# Mutations in a minibinder against a bacterial NlpC/P60 protein

The binder covered a surface of loops, helices and strand on a bacterial NlpC/P60 family protein. Its first helix lay across a patch of acidic and hydrophobic side chains, while its third ran from a serine-bearing loop to an aromatic cluster with an arginine at its edge.

Target sequence: MVGRSWLLGHADCWSLIRDYYRQEHGIALNDYSVEHEWWIDGKTRLYDDHWYEEGFREYQGPMRVGDMIMMQVSAPVTNHAGVYLGDGMMLHHLFGQLSQRYPYSGYFQERTVRVVRRKELL

Starting binder, 66 residues: MTDVELYRIANRAFVGYTTAWRNGDLNALDKFKAFYEEQEKKHGFSEKVRIFYEDLFKLFKHLMAN

Backbone model:
Amino acid sequence: MVGRSWLLGHADCWSLIRDYYRQEHGIALNDYSVEHEWWIDGKTRLYDDHWYEEGFREYQGPMRVGDMIMMQVSAPVTNHAGVYLGDGMMLHHLFGQLSQRYPYSGYFQERTVRVVRRKELL
Amino acid sequence: MTDVELYRIANRAFVGYTTAWRNGDLNALDKFKAFYEEQEKKHGFSEKVRIFYEDLFKLFKHLMAN
Repeated sequence: MVGRSWLLGHADCWSLIRDYYRQEHGIALNDYSVEHEWWIDGKTRLYDDHWYEEGFREYQGPMRVGDMIMMQVSAPVTNHAGVYLGDGMMLHHLFGQLSQRYPYSGYFQERTVRVVRRKELL
Repeated sequence: MTDVELYRIANRAFVGYTTAWRNGDLNALDKFKAFYEEQEKKHGFSEKVRIFYEDLFKLFKHLMAN
């Protein structure tokens, strides 16, 4: 799940999410063809338009391991996502960085649009 | 030059300078700020482009602290 190279634009972060759900839950998510920096002009809405049809749902209560965190990071639309790993940590891949466990705190919490859970895990 | 074209320039520069920082350039954020100033002087930024850069500076600082 780690070490994928990418030009800046967050395209590879969906690949990490797909790998997580396949490996940990046996759930196949769709692969989307998008251009580099697909989010930059606000017209392509990859995360915002597809989370529900992929099988993610809103829920009540605290975050749980395996929840998907949808974020806006220097973008006019949701362009980034991570998976909550518990204990204030998330799995994510940010442009220019390697995939990693990273603190889900301050900056990313402030830019969170939505946190969603697999319908299979409700 | 359109705001979107300026966003792309900013985004590409951000990646370059964060990569330089990761590879040991302790002055990378200051260099990115200097790049911002040069670009603003050259193109004259809208409020949206200034806000875009401000958020990139915040992200850069966050990455440096963590």

All structures and binding effects described here were computed, not measured. Each design was made from the baseline, the best sequence up to that point, and compared with it.

## The two contact helices

The first design combined N11→D and F14→Y and was predicted to be deleterious. Binder N11 had hydrogen-bonded to target E37 and rested against W39, while binder F14 had touched target L8 and F95. The mutant could not be placed reliably. Aspartate may have repelled E37, or the tyrosine hydroxyl may have suited its nonpolar neighbours poorly, but the effects were not separated.

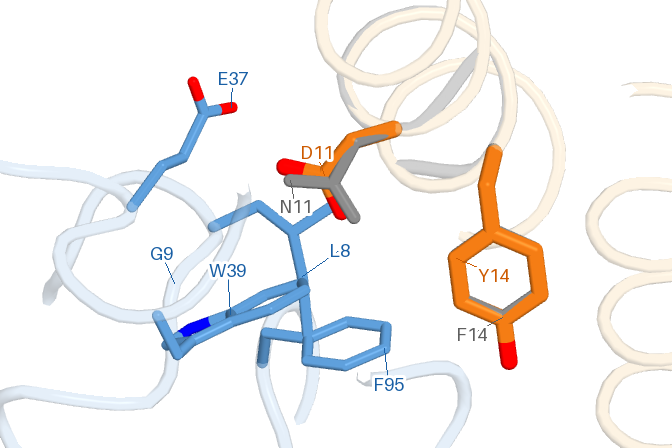
N11→D and F14→Y laid onto the baseline pose, with old side chains gray, new ones orange, and target L8, E37, W39 and F95 blue. The close-ups each come from a single predicted structure, whose polar contacts are dashed; the discussion ignores those that don't recur across predictions.

On helix 3, L56→N with K58→F scored below the baseline. Binder L56 had contacted target S74, and binder K58 had lain against target Y107, near the like charge of R111. No dependable complex emerged, so any relief from removing that charge was apparently outweighed.

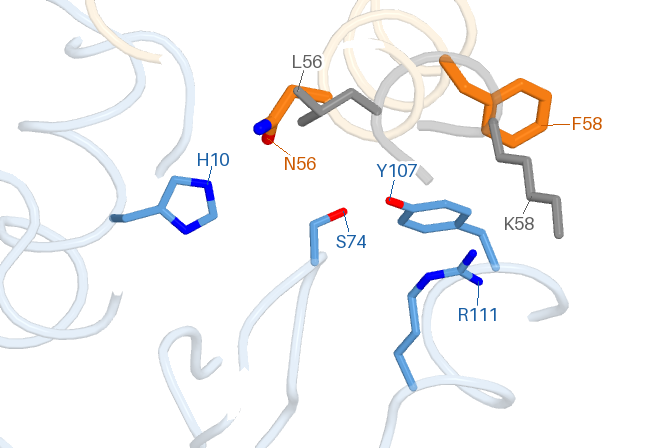
L56→N and K58→F beside target S74, Y107 and R111.

Pairing F52→Y with K58→T was predicted to be neutral. At binder position 52, tyrosine kept phenylalanine's contact with target S74 but lost the one with I40. Threonine still touched target Y107 and put no positive charge near R111. Either both changes mattered little or they cancelled, and neither was kept.

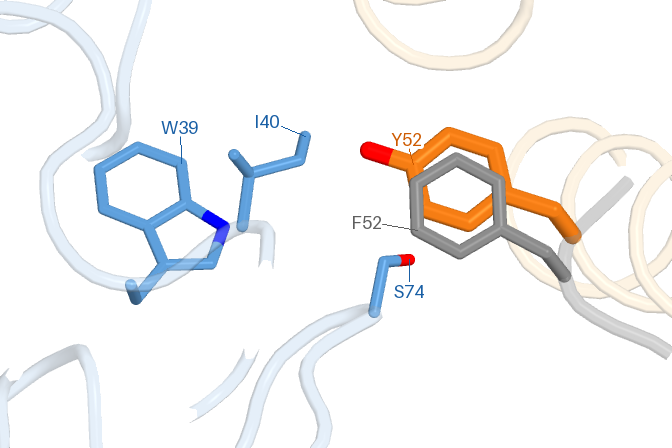
F52→Y with target W39, I40 and S74.

A design carrying D55→F and H62→Y scored below the baseline. Binder D55 had hydrogen-bonded to target Y107 and to both the backbone and side chain of S74, and had formed a salt bridge with R111. Binder H62 had sat among target Y102, Y107 and F108. The mutant's position was uncertain. Phenylalanine cannot make aspartate's polar bonds, a likely cause, although H62→Y may have contributed.

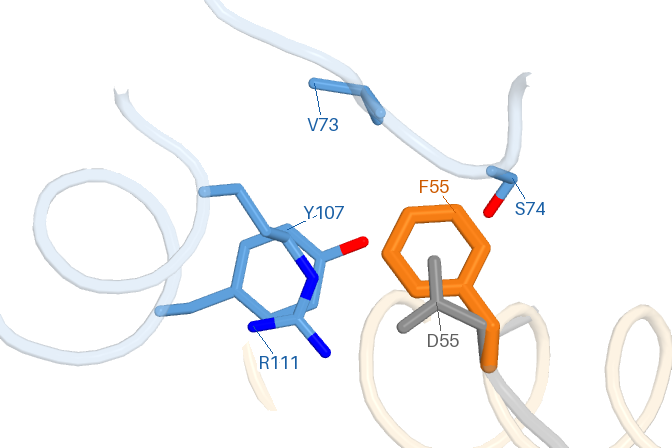
D55→F overlaid on the baseline pose, with target V73, S74, Y107 and R111.

On its own, R8→N was predicted to be deleterious. Binder R8 had formed a salt bridge with target E37 and leaned on I40, and without it the model found no convincing arrangement. Asparagine, short and uncharged, probably could fill neither role.

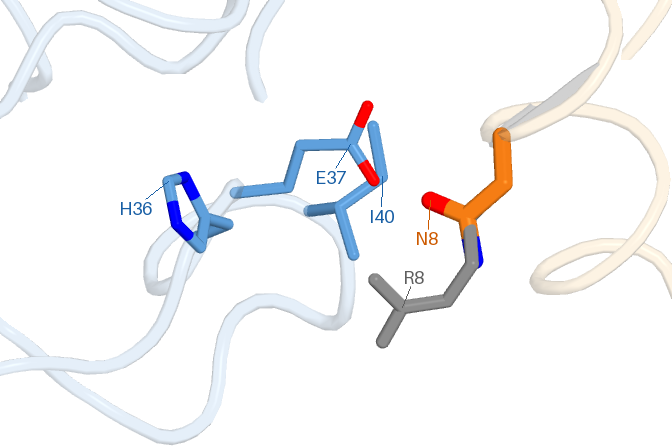
R8→N overlaid on the baseline pose, with target H36, E37 and I40.

## Around the target's S74 and F95 loops

L56→Q was predicted to be beneficial and entered the baseline. Leucine had packed against target S74, whereas glutamine only grazed it. A long polar side chain may sit more comfortably beside this loop, but the contacts did not explain the gain.

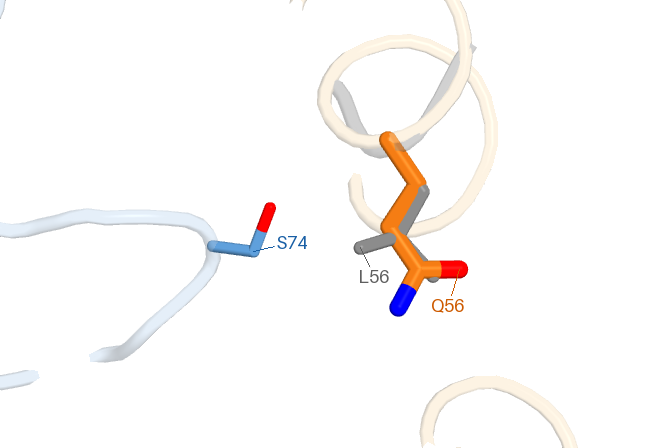
L56→Q next to target S74.

Together, T18→E and D55→I scored far below the new baseline. Binder T18 had touched target F95, and binder D55 had held its bonds to target S74, Y107 and R111. The resulting complex was unreliable. Isoleucine could not sustain that polar network, and glutamate may also have been unwelcome beside an aromatic ring.

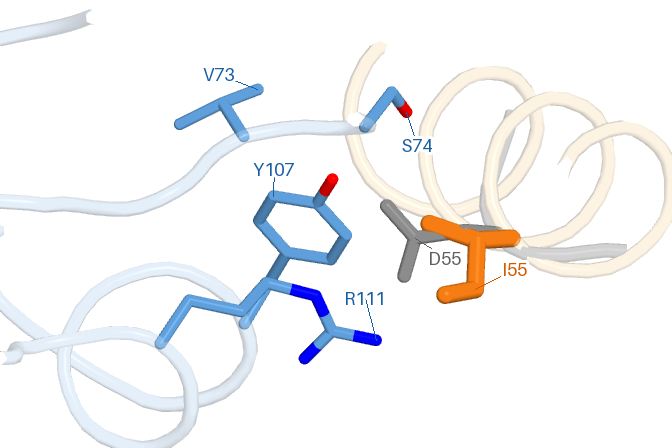
D55→I superimposed on the baseline pose, with target V73, S74, Y107 and R111.

The single mutation T19→Y scored about level with the baseline. Binder T19 had made no consistent contact, while tyrosine reached target Q97. This extra contact seemed to add little, and the mutation was not retained.

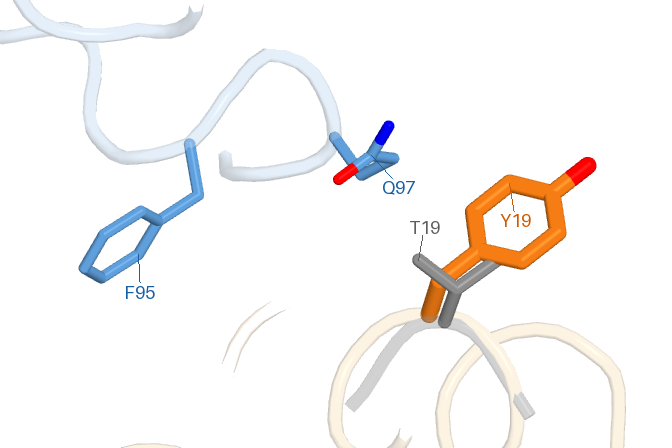
T19→Y near target F95 and Q97.

L59→I was predicted to be strongly deleterious. Binder L59 had nestled against target Y107 and F108, and its isomer left the binder without a trustworthy placement. Because the two side chains match in size and are both hydrophobic, shape was the likely issue. Isoleucine branches closer to the backbone, which may have spoiled the fit to the rings or strained the helix.

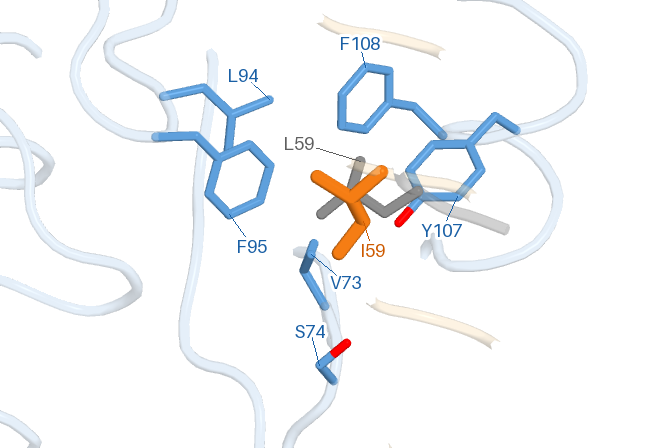
L59→I among target S74, L94, F95, Y107 and F108.

The prediction for V15→Q plus T19→Y was neutral. Binder V15 had touched target L7, and glutamine extended this to W6 and F95. This time binder Y19, like the threonine it replaced, found no steady partner. Broader contact again brought no clear advantage, and the baseline stood.

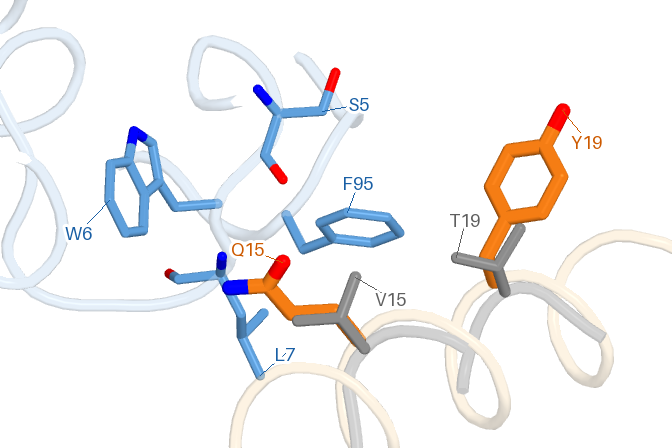
V15→Q and T19→Y with target S5, W6, L7 and F95.

## The charged patches and their margins

With D55→H and K58→I, the design scored far below the baseline. The mutations removed the aspartate bonded to target S74, Y107 and R111 and the lysine lying along Y107, and no credible binding mode remained. Every design replacing binder D55 had now fared poorly, suggesting a need for its carboxylate, though each carried a second mutation.

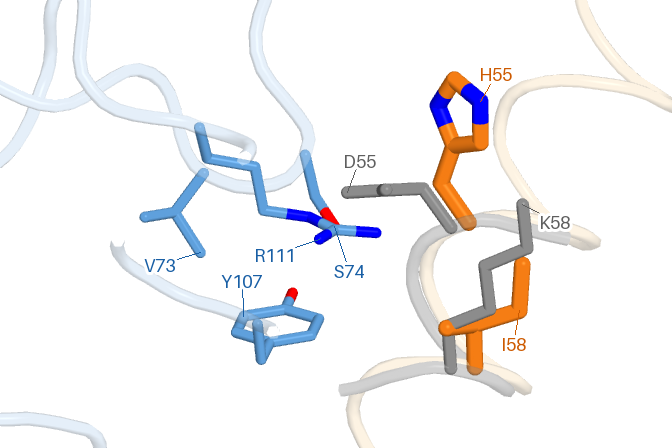
D55→H and K58→I with target V73, S74, Y107 and R111.

The double mutation V4→A and R8→A was predicted to be highly deleterious. Binder V4 had rested on target D41, while binder R8 had paired with target E37 and touched I40. The model could not settle the mutant on the target. Loss of arginine's charge and reach would fit the earlier R8→N result, but trimming valine may have added to the cost.

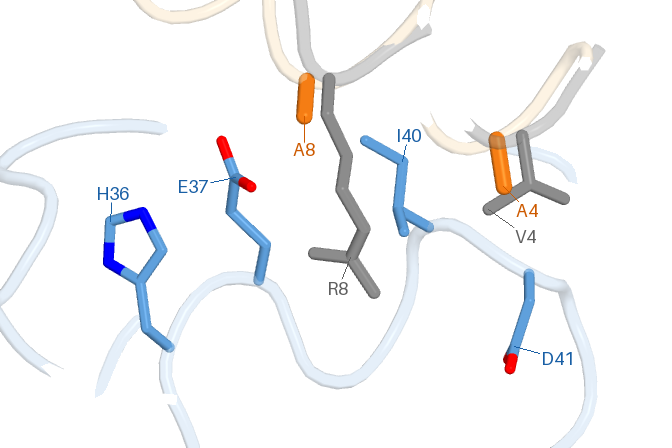
V4→A and R8→A beside target E37, I40 and D41.

Q56→V scored below the baseline. Like glutamine, valine only brushed target S74. Elsewhere, binder T18 gained a hydrogen bond to target Q97, binder H62 a backbone hydrogen bond to target Y102, and binder L63 a contact with target Q97. These additions did not account for the decline, which might instead reflect valine's weaker tendency to form helices.

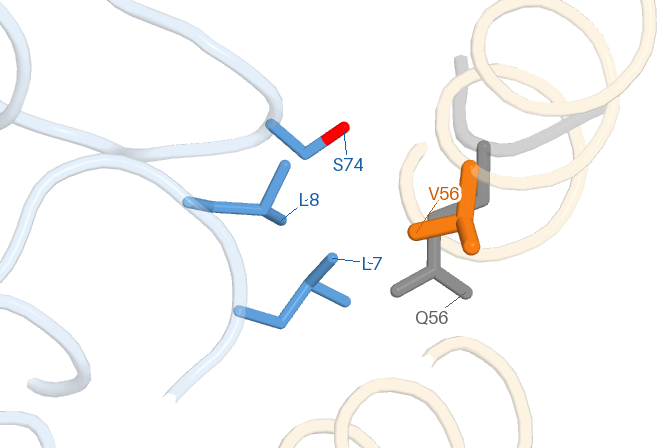
Q56→V with target L7, L8 and S74.

R8→N, repeated on the baseline containing Q56, was predicted to be strongly deleterious. Arginine had again supplied the salt bridge to target E37 and the contact with I40, and asparagine again left the complex ill-defined. The dependence on binder R8 thus held in both backgrounds.

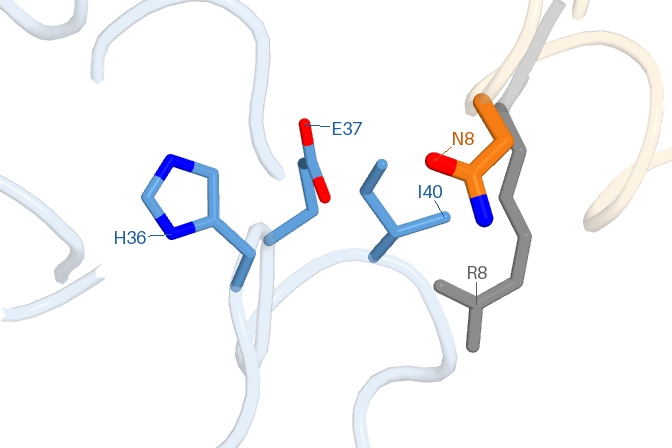
R8→N near target H36, E37 and I40.

## The aromatic surfaces

Combining F52→I with H62→I scored above the baseline, and both mutations were carried forward. Binder position 52 kept its contact with target S74 and exchanged I40 for A75. Position 62 still touched target Y102 and Y107 but lost F108. On helix 1, binder Y7, N11 and V15 gained contacts with target P76, I40 and G96, respectively. The binder may have reseated itself, but neither mutation could be credited alone.

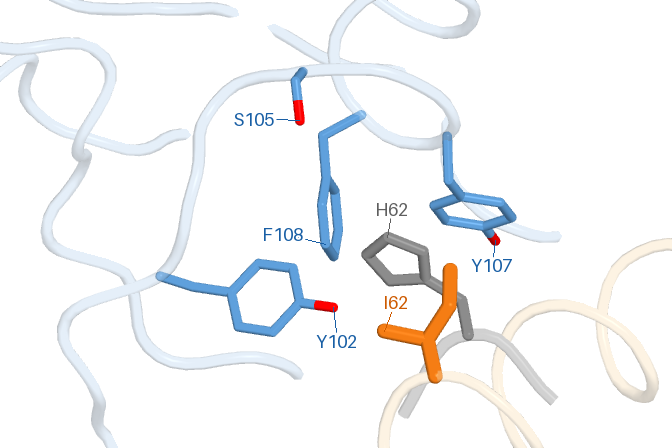
H62→I with target Y102, S105, Y107 and F108.

N11→L, made together with the reversion I62→H, was predicted to be beneficial, and this design became the baseline. Binder N11 had hydrogen-bonded to target E37 and touched I40. Leucine gave up the bond and packed against E37, W39, I40 and F95, plausibly a better match for this largely hydrophobic site. Restored binder H62 kept target Y102 and Y107, regained F108 and made a backbone hydrogen bond to Y102. Contacts from binder Y7 to target P76 and from binder L63 to target Q97 disappeared. Either mutation, or both, could have produced the gain.

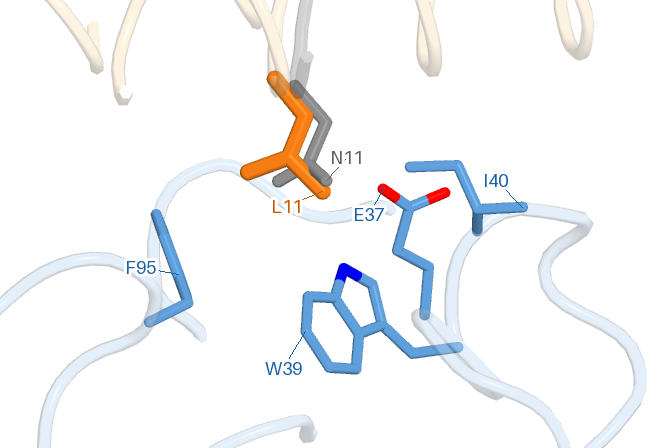
N11→L among target E37, W39, I40 and F95.

## The whole interface

That last design was the best overall, differing from the start by N11→L, F52→I and L56→Q. It scored far above the starting binder, and its interface was modelled with confidence.

Final sequence: MTDVELYRIALRAFVGYTTAWRNGDLNALDKFKAFYEEQEKKHGFSEKVRIIYEDQFKLFKHLMAN

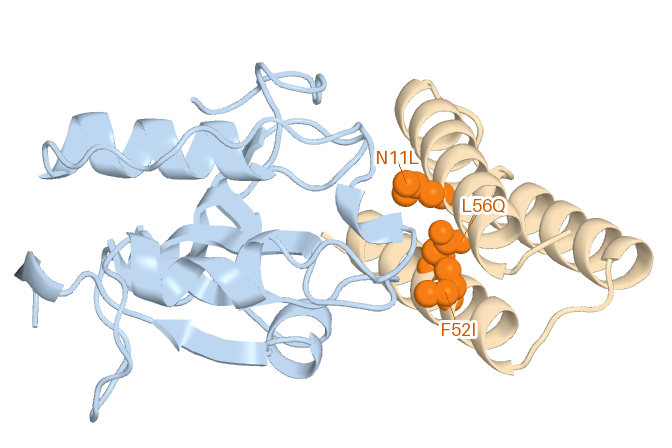
The final complex, with the target pale blue, the binder pale orange, and side chains that differ from the start as orange spheres.

On binder helix 1, the predictions favored arginine at position 8, long and positive enough to pair with target E37 while lying against I40. Binder R12 also formed a salt bridge with E37, and binder T18 and R22 hydrogen-bonded to target Q97, though none of these three was tested alone. Leucine at position 11 appeared to suit the patch formed by target W39, I40 and F95.

On helix 3, they favored leucine at 59 against target L94, Y107 and F108, and glutamine over leucine or valine at 56, despite its minimal contact. Evidence from paired mutations pointed to aspartate at 55 for target S74, Y107 and R111. Isoleucine at 52 beside target S74 and A75, and histidine at 62 in the aromatic cluster, belonged to the best combination, though their separate contributions were unknown.

The predictions argued against replacing binder R8 with a short neutral residue, giving up the carboxylate at 55, or introducing the β-branched side chains tried at 56 and 59. Extra contacts from positions 15 and 19 offered no clear benefit. Overall, they favored a binder that kept a complementary charge on each contact helix, with closely fitting hydrophobic side chains alongside.